The target was the OsmC-like protein from Aeropyrum.

Target sequence: MAGSSEKFKIVLKPVTAEAVPSGDAVKVTTGGVQIDVYPEREAGGPERGLTPLGLLAASLASCEVLMSRLVGRMLGYNGFDVRVAVTADVQVAEGLRSLSIRYVFKGVDIDTANLIVSKVKELCPVYNSLVRNGVSVEENVEVE

Starting minibinder sequence: SSPAEIRQLIRNARQFLADYVQDSQEEIAYIIEENGGGSDPEVRKEIEDIQQNVESMGAIMEELLEFLEAQLEAALQ

The predicted pose of the binder on its target:
Amino acid sequence: MAGSSEKFKIVLKPVTAEAVPSGDAVKVTTGGVQIDVYPEREAGGPERGLTPLGLLAASLASCEVLMSRLVGRMLGYNGFDVRVAVTADVQVAEGLRSLSIRYVFKGVDIDTANLIVSKVKELCPVYNSLVRNGVSVEENVEVE
Amino acid sequence: SSPAEIRQLIRNARQFLADYVQDSQEEIAYIIEENGGGSDPEVRKEIEDIQQNVESMGAIMEELLEFLEAQLEAALQ
């Protein structure tokens, strides 16, 4: 197929994940990939392991990186780097209380980084799904 | 950013949209050719999805261009 090396799709199809018990873990299949998920440490899970809340933070962090790269391409920046770290404070019964999001860019100046982040927050479906009434959000944008 | 840098971002955004539209038109033409026409319901749905994405991308890029034009106006003051 001799199509463009970059195609942006805006219409997103529904996604599915299936989870089944497997010992002390849960085996989750999604997108043709199988992963093991464990209880939170506070609920008796291992000291190290992917947990449901870790997946929630990872989904936001990864979406933020992907959307940052998309906005960069829209603006003609194809050689920058961005790292995103997400801390999600989630409490039993209350749900998501706060998010702390740190962006570190390399290869663009701070004004461009702030522009990218501004547009990413408008476009990121995971961010917009999570940031509702009562969720406190703290953001830090840095350049190296 | 300087006015010159903002103008370049505007040109880049316009070019991105133009390329996206052209790539989408070429993809539609390829799909029709490979399937002997566009009347099959599955083929028609695929074409409609591409057309919807072009419309959505147009709206997104118009918002981005409006933002950049406002930044340019502020930088010229």

Every structure and binding effect we will discuss was computed, and none was measured.

## Trial 1: Position 13

The sequence containing A13W was predicted to bind the target more loosely than the starting design, our current lead. This put a bulky ring in place of a methyl group in the binder's first helix. Neither design could be placed reliably on the target, so contacts could not explain the loss.

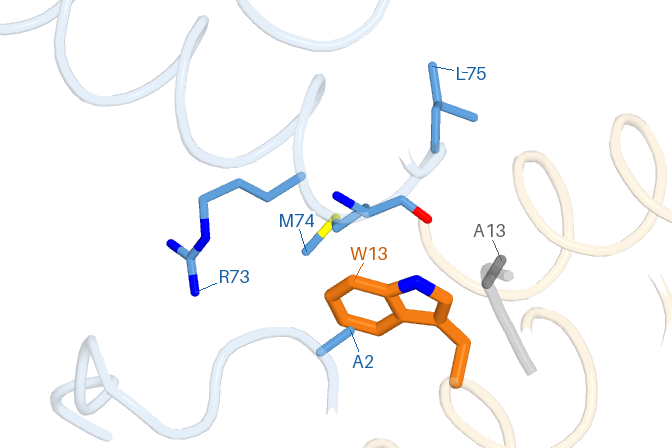
A13W is shown with the old side chain in gray, the new one in orange, and target residues including Arg73, Met74 and Leu75 in blue. In every panel, a dashed line is a polar contact in that particular model; some don't hold up in repeat predictions, and the text doesn't count them.

## Trial 2: Position 12

In our computational screen, N12G was predicted to weaken binding. Glycine removed an amide side chain from the first helix and may have made the backbone floppier, but again we had no dependable complex to inspect.

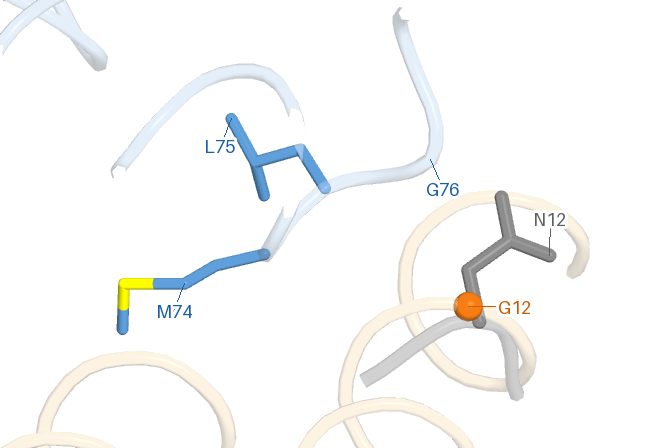
N12G appears beside target Met74, Leu75 and Gly76.

## Trial 3: Position 60

The modelled grip of the I60V variant on the target loosened. The substitution trimmed one carbon from a hydrophobic side chain in the binder's second helix. With the binding geometry still uncertain, the cause remained open.

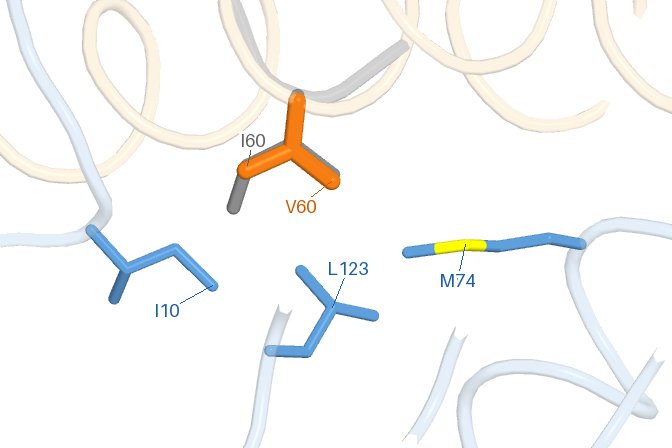
I60V is shown near target Ile10, Met74 and Leu123, with the old binder laid onto the new pose.

## Trial 4: Positions 23, 24 and 60

With the current lead as the baseline, D23L, S24D and I60N together lowered predicted affinity. They moved a negative charge along the first helix, added a leucine there, and made position 60 polar. No trustworthy pose emerged, and no single substitution could be blamed. The starting design remained the current lead.

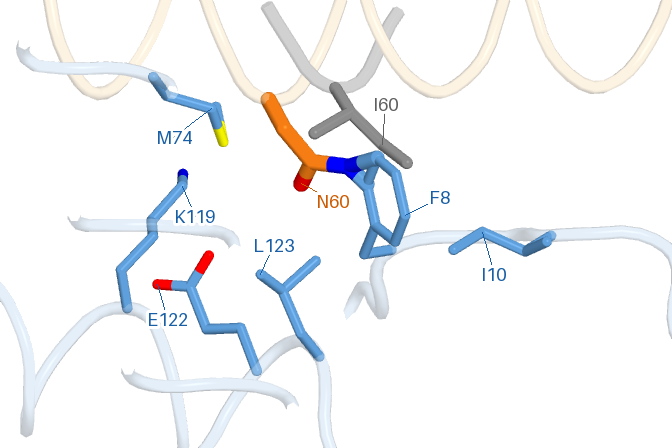
I60N appears among target Phe8, Ile10, Met74, Lys119, Glu122 and Leu123.

## Trial 5: Position 64

The L64W variant was predicted to engage the target far more strongly than the current lead did. Now we had a credible complex. From the second helix, binder Trp64 rested against target Val71, Met74, Leu75, Lys119 and Leu123.

Those helical residues offered a largely hydrophobic surface, since even lysine has a long hydrocarbon stem. In this sequence, the broad indole ring probably helped the binder settle onto that patch. L64W was carried forward.

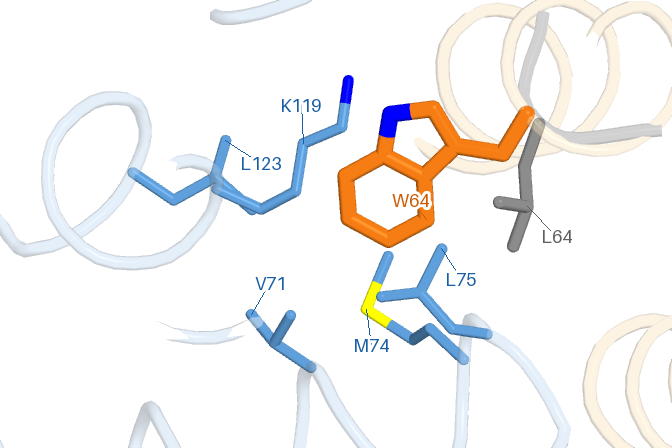
L64W is shown against target Val71, Met74, Leu75, Lys119 and Leu123, with the old binder laid onto the new pose.

## Trial 6: Position 16

The sequence containing F16W was computed to bind far more loosely. Phe16, in the binder's first helix, had lain against target Leu70, Arg73 and Met74, and with tryptophan the binder had no reliable placement. Perhaps the larger ring was hard to accommodate as this particular design sat on the target, though the contacts did not establish that.

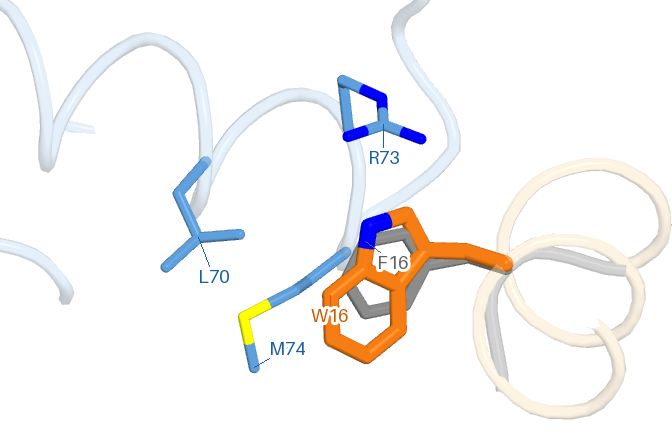
F16W is shown near target Leu70, Arg73 and Met74, with the variant laid onto the earlier pose.

## Trial 7: Position 60

In our screen, I60L was predicted to weaken binding sharply. Binder Ile60 had leaned on target Lys7 and Phe8, whereas Leu60 only grazed target Met74, and the whole binder shifted.

Binder Trp64 gained a hydrogen bond to the backbone of target Leu75. However, binder Asn53 and Ser56 lost theirs to the backbone of target Val11 and Lys9, and binder Glu63 lost its salt bridge with target Lys7. In this background, moving a side-chain branch apparently pulled the second helix away from the target's N-terminal loop.

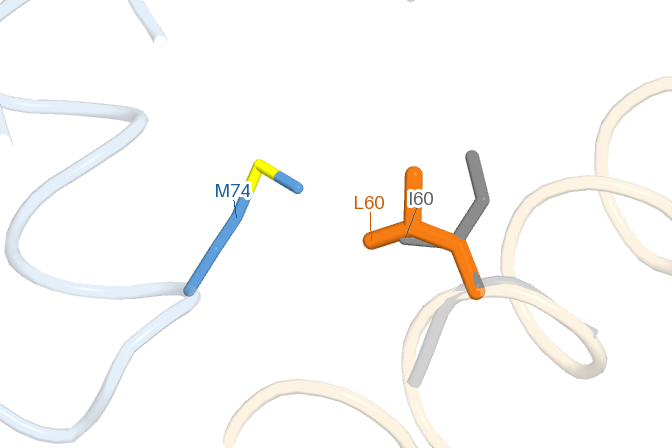
I60L is shown beside target Met74, with the old binder laid onto the new pose.

## Trial 8: Position 13

The predicted grip of the A13G variant loosened greatly. Binder Ala13 had only brushed target Met74, Leu75 and Gly76, yet with glycine the pose became uncertain. Such light contact hardly explained the loss. Alanine favors helices much more than glycine does, so its role may have been to steady the first helix. The L64W design remained the current lead.

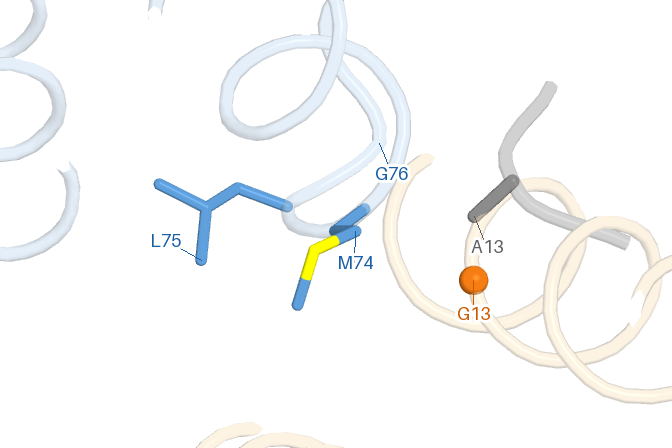
A13G appears next to target Met74, Leu75 and Gly76.

## Trial 9: Positions 59, 60 and 64

Against the current lead, A59D, I60L and W64L together raised computed affinity. Binder position 59 made no consistent contact before or after. Where Ile60 had met target Lys7 and Phe8, binder Leu60 reached target Phe8, Met74, Lys119 and Leu123. Binder Leu64, the original residue restored, kept target Val71, Met74 and Leu75.

Elsewhere, binder Phe67 picked up target Thr112. Binder Glu63 formed a salt bridge with target Lys119, although it also approached the like charge of target Glu122.

Notice that Leu60 now touched Lys119 and Leu123, the very target residues that Trp64 had given up. The two positions may have competed for space, which would explain why I60L fared badly beside tryptophan. No substitution could take sole credit, and all three were carried forward.

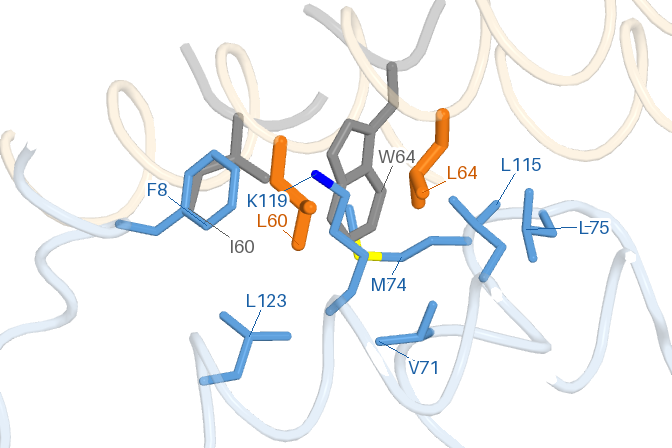
W64L and I60L are shown among target Phe8, Val71, Met74, Leu75, Leu115, Lys119 and Leu123.

## Trial 10: Position 67

The F67H variant was expected to engage the target far less strongly than the current lead did. Binder Phe67, further along the second helix, had covered target Thr112 and Leu115. With histidine, no convincing pose remained. The smaller, more polar ring was probably a poor partner for the methyl groups of those residues.

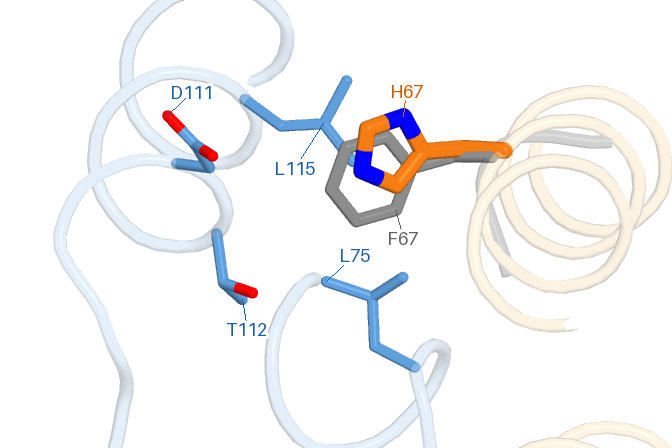
F67H is shown near target Leu75, Asp111, Thr112 and Leu115, with the variant laid onto the earlier pose.

## Trial 11: Positions 16, 60 and 67

The sequence containing F16L, L60W and F67D was modelled as binding far more loosely, and it could not be placed with confidence. Three of the binder's packing sites changed at once. Position 16 lost its ring against target Leu70, Arg73 and Met74, position 60 gained bulk in the middle of the interface, and position 67 became charged where it had faced target Thr112 and Leu115. Any of these could have contributed.

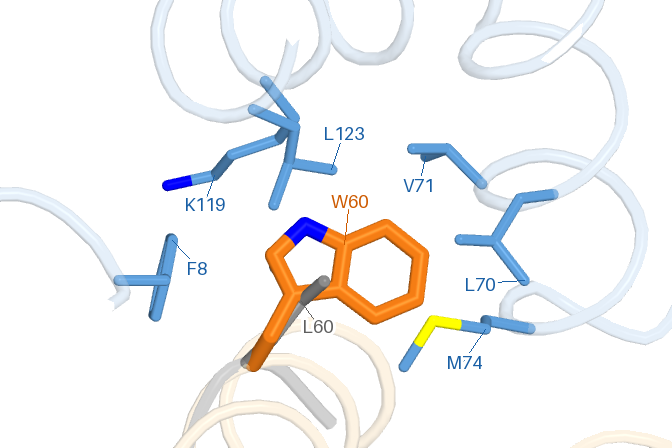
L60W is shown among target residues including Phe8, Met74, Lys119 and Leu123, with the variant laid onto the earlier pose.

## Trial 12: Position 12

In our screen, N12Q was predicted to leave binding about unchanged. Like asparagine, binder Gln12 sat against target Gly76 and hydrogen-bonded to its backbone, so either amide seemed to serve. New packing appeared between binder Ala13, Leu64 and Phe67 and target Leu75, Leu115 and Asp111, respectively, without evident benefit. The current lead kept Asn12.

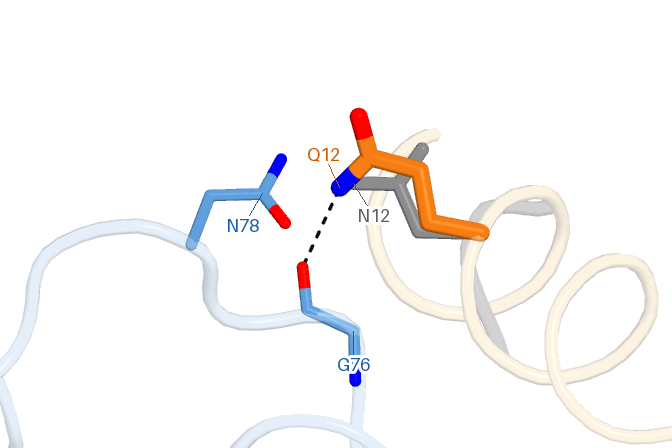
N12Q appears beside target Gly76 and Asn78.

## Trial 13: Position 16

The modelled grip of the F16W variant tightened. Binder Trp16 touched the same target residues as phenylalanine had, Leu70, Arg73 and Met74, while binder Gln52 gained contact with target Lys9. The wider ring may have covered the hydrophobic side chains and the arginine's stem more fully.

Recall that this substitution caused a large predicted loss in trial 6. Only binder positions 59, 60 and 64 had changed since then, so the second helix apparently influenced what the first could accept. F16W joined the current lead.

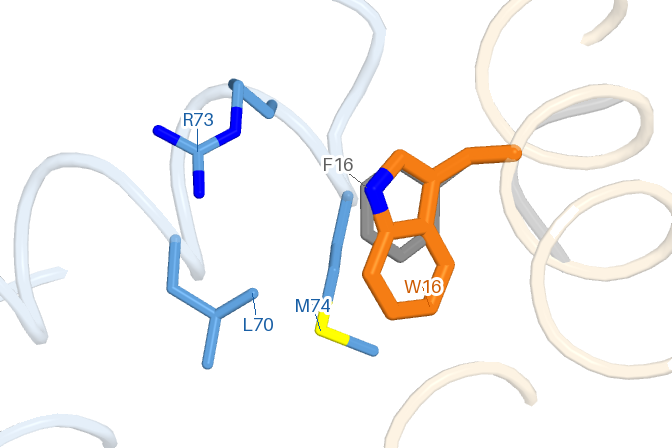
F16W is shown against target Leu70, Arg73 and Met74.

## Trial 14: Positions 13, 53 and 63

Relative to the current lead, A13P, N53R and E63K lowered predicted affinity steeply, leaving no dependable pose. Proline could have disrupted the first helix. Binder Asn53 had nestled against target Ile10 and Val11 and hydrogen-bonded to the latter's backbone, a fit that a long arginine might not reproduce. Binder Glu63 had touched target Phe8 and paired with target Lys119, which a lysine could repel. Their separate effects were unresolved.

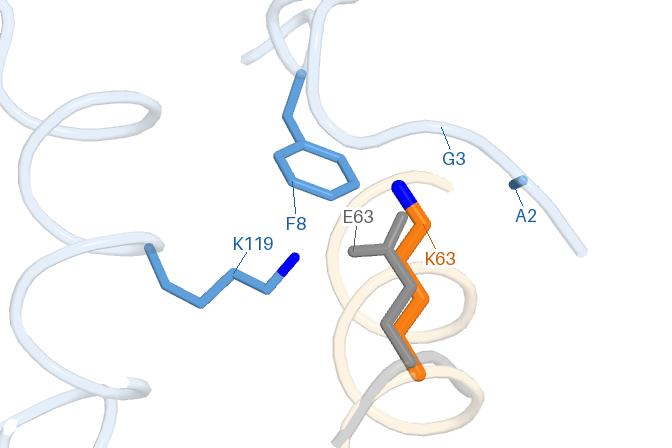
E63K is shown near target Ala2, Gly3, Phe8 and Lys119, with the variant laid onto the earlier pose.

## Trial 15: Position 60

The L60F variant was computed to engage the target much less strongly than the current lead did. Binder Phe60 kept target Met74, Lys119 and Leu123, but exchanged target Phe8 for the charged Glu122.

The first helix felt this too. Binder Leu9 lost its packing with target Gly76, binder Asn12 moved its hydrogen bond from the backbone of Gly76 to that of Leu75, and binder Trp16 lost target Arg73. A new backbone hydrogen bond between binder Ala13 and target Met74 did not compensate. The rigid ring seemed to fit this central site less well than leucine, disturbing both helices' contacts.

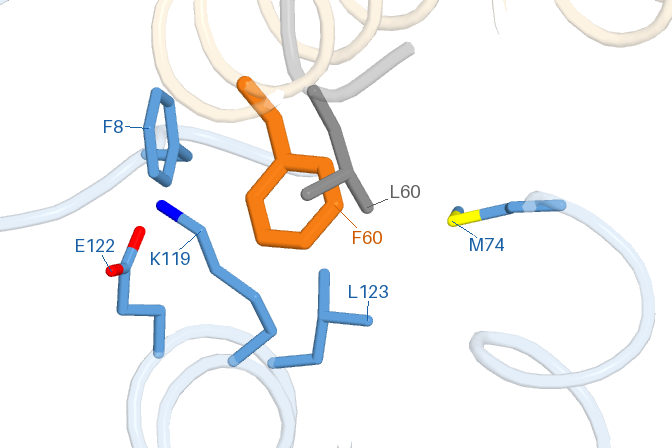
L60F appears among target Phe8, Met74, Lys119, Glu122 and Leu123.

## Trial 16: Positions 63, 64 and 68

The sequence containing E63L, L64M and L68V was predicted to bind far more loosely. Binder Leu63 made no lasting contact, so the salt bridge to target Lys119 disappeared. Binder Met64 traded target Val71 for Lys119, while binder Val68 still touched target Leu75.

Binder Leu60 also lost target Lys119, binder Phe67 swapped target Thr112 for Lys119, and binder Asn12 gained target Asn78. The missing salt bridge and rearranged packing were both plausible causes, but this trial could not separate them.

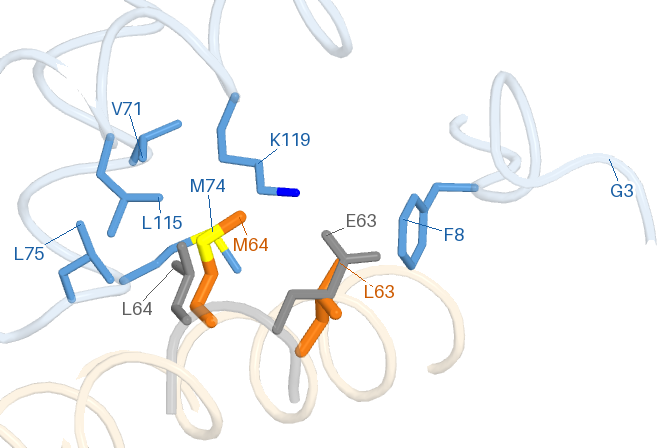
L64M and E63L are shown with target residues including Phe8, Val71, Met74, Leu75 and Lys119.

## Trial 17: Position 11

In our screen, R11A was predicted to leave binding essentially as it was. Neither arginine nor alanine at this first-helix position made sustained contact with the target, which probably explained why removing the charge mattered so little. The current lead kept Arg11.

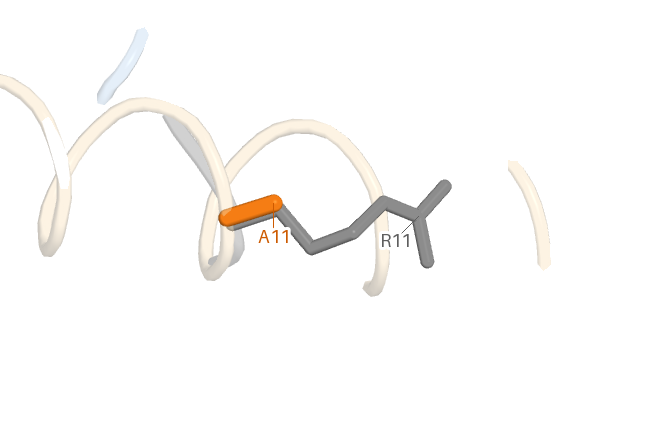
R11A is shown with no target residue close enough to be drawn.

## What the predictions favored

The best design came from trial 13 and was predicted to bind far more strongly than the start, with a confidently modelled interface. It carried F16W, A59D and I60L, with position 64 back at leucine.

Final sequence: SSPAEIRQLIRNARQWLADYVQDSQEEIAYIIEENGGGSDPEVRKEIEDIQQNVESMGDLMEELLEFLEAQLEAALQ

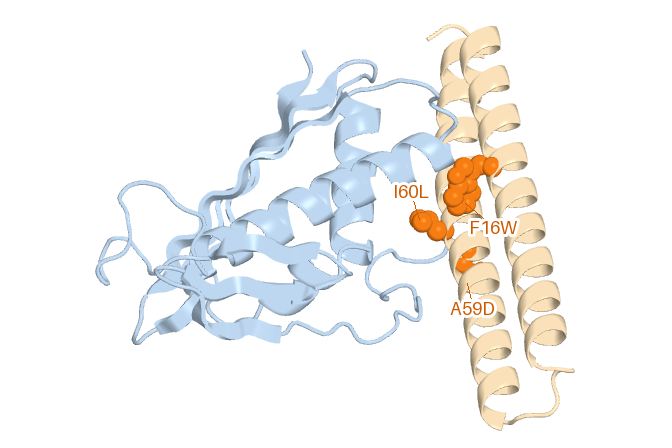
The final complex is shown with the target in pale blue, the binder in pale orange, and the side chains changed by F16W, A59D and I60L as orange spheres.

So what did this target want? The predictions favored hydrophobic coverage around target Met74 and Leu75. The binder's second helix supplied leucines at 60 and 64, supported by Met57, Met61 and Leu68, while a nonpolar ring at 67 covered target Thr112 and Leu115. On the first helix, they favored an aromatic residue at 16, with tryptophan preferred only after the changes at 59, 60 and 64. They also favored alanine at 13 and an amide at 12 that reached the backbone of target Gly76.

Polar contacts bordered that core in the final model. Binder Asn53 and Ser56 hydrogen-bonded to the backbone of the target's N-terminal loop, and binder Glu46 and Glu63 paired with target Lys13 and Lys119. Binder Asp59 lay against target Phe8, though its own contribution was never isolated.

The predictions argued against glycine at binder positions 12 and 13, tryptophan at 13, phenylalanine at 60, histidine at 67, and Leu60 alongside Trp64. Combinations that replaced Glu63 also fared poorly. Above all, they favored choosing positions 16, 60 and 64 together, because the same side chain could help or hurt depending on the rest of the interface.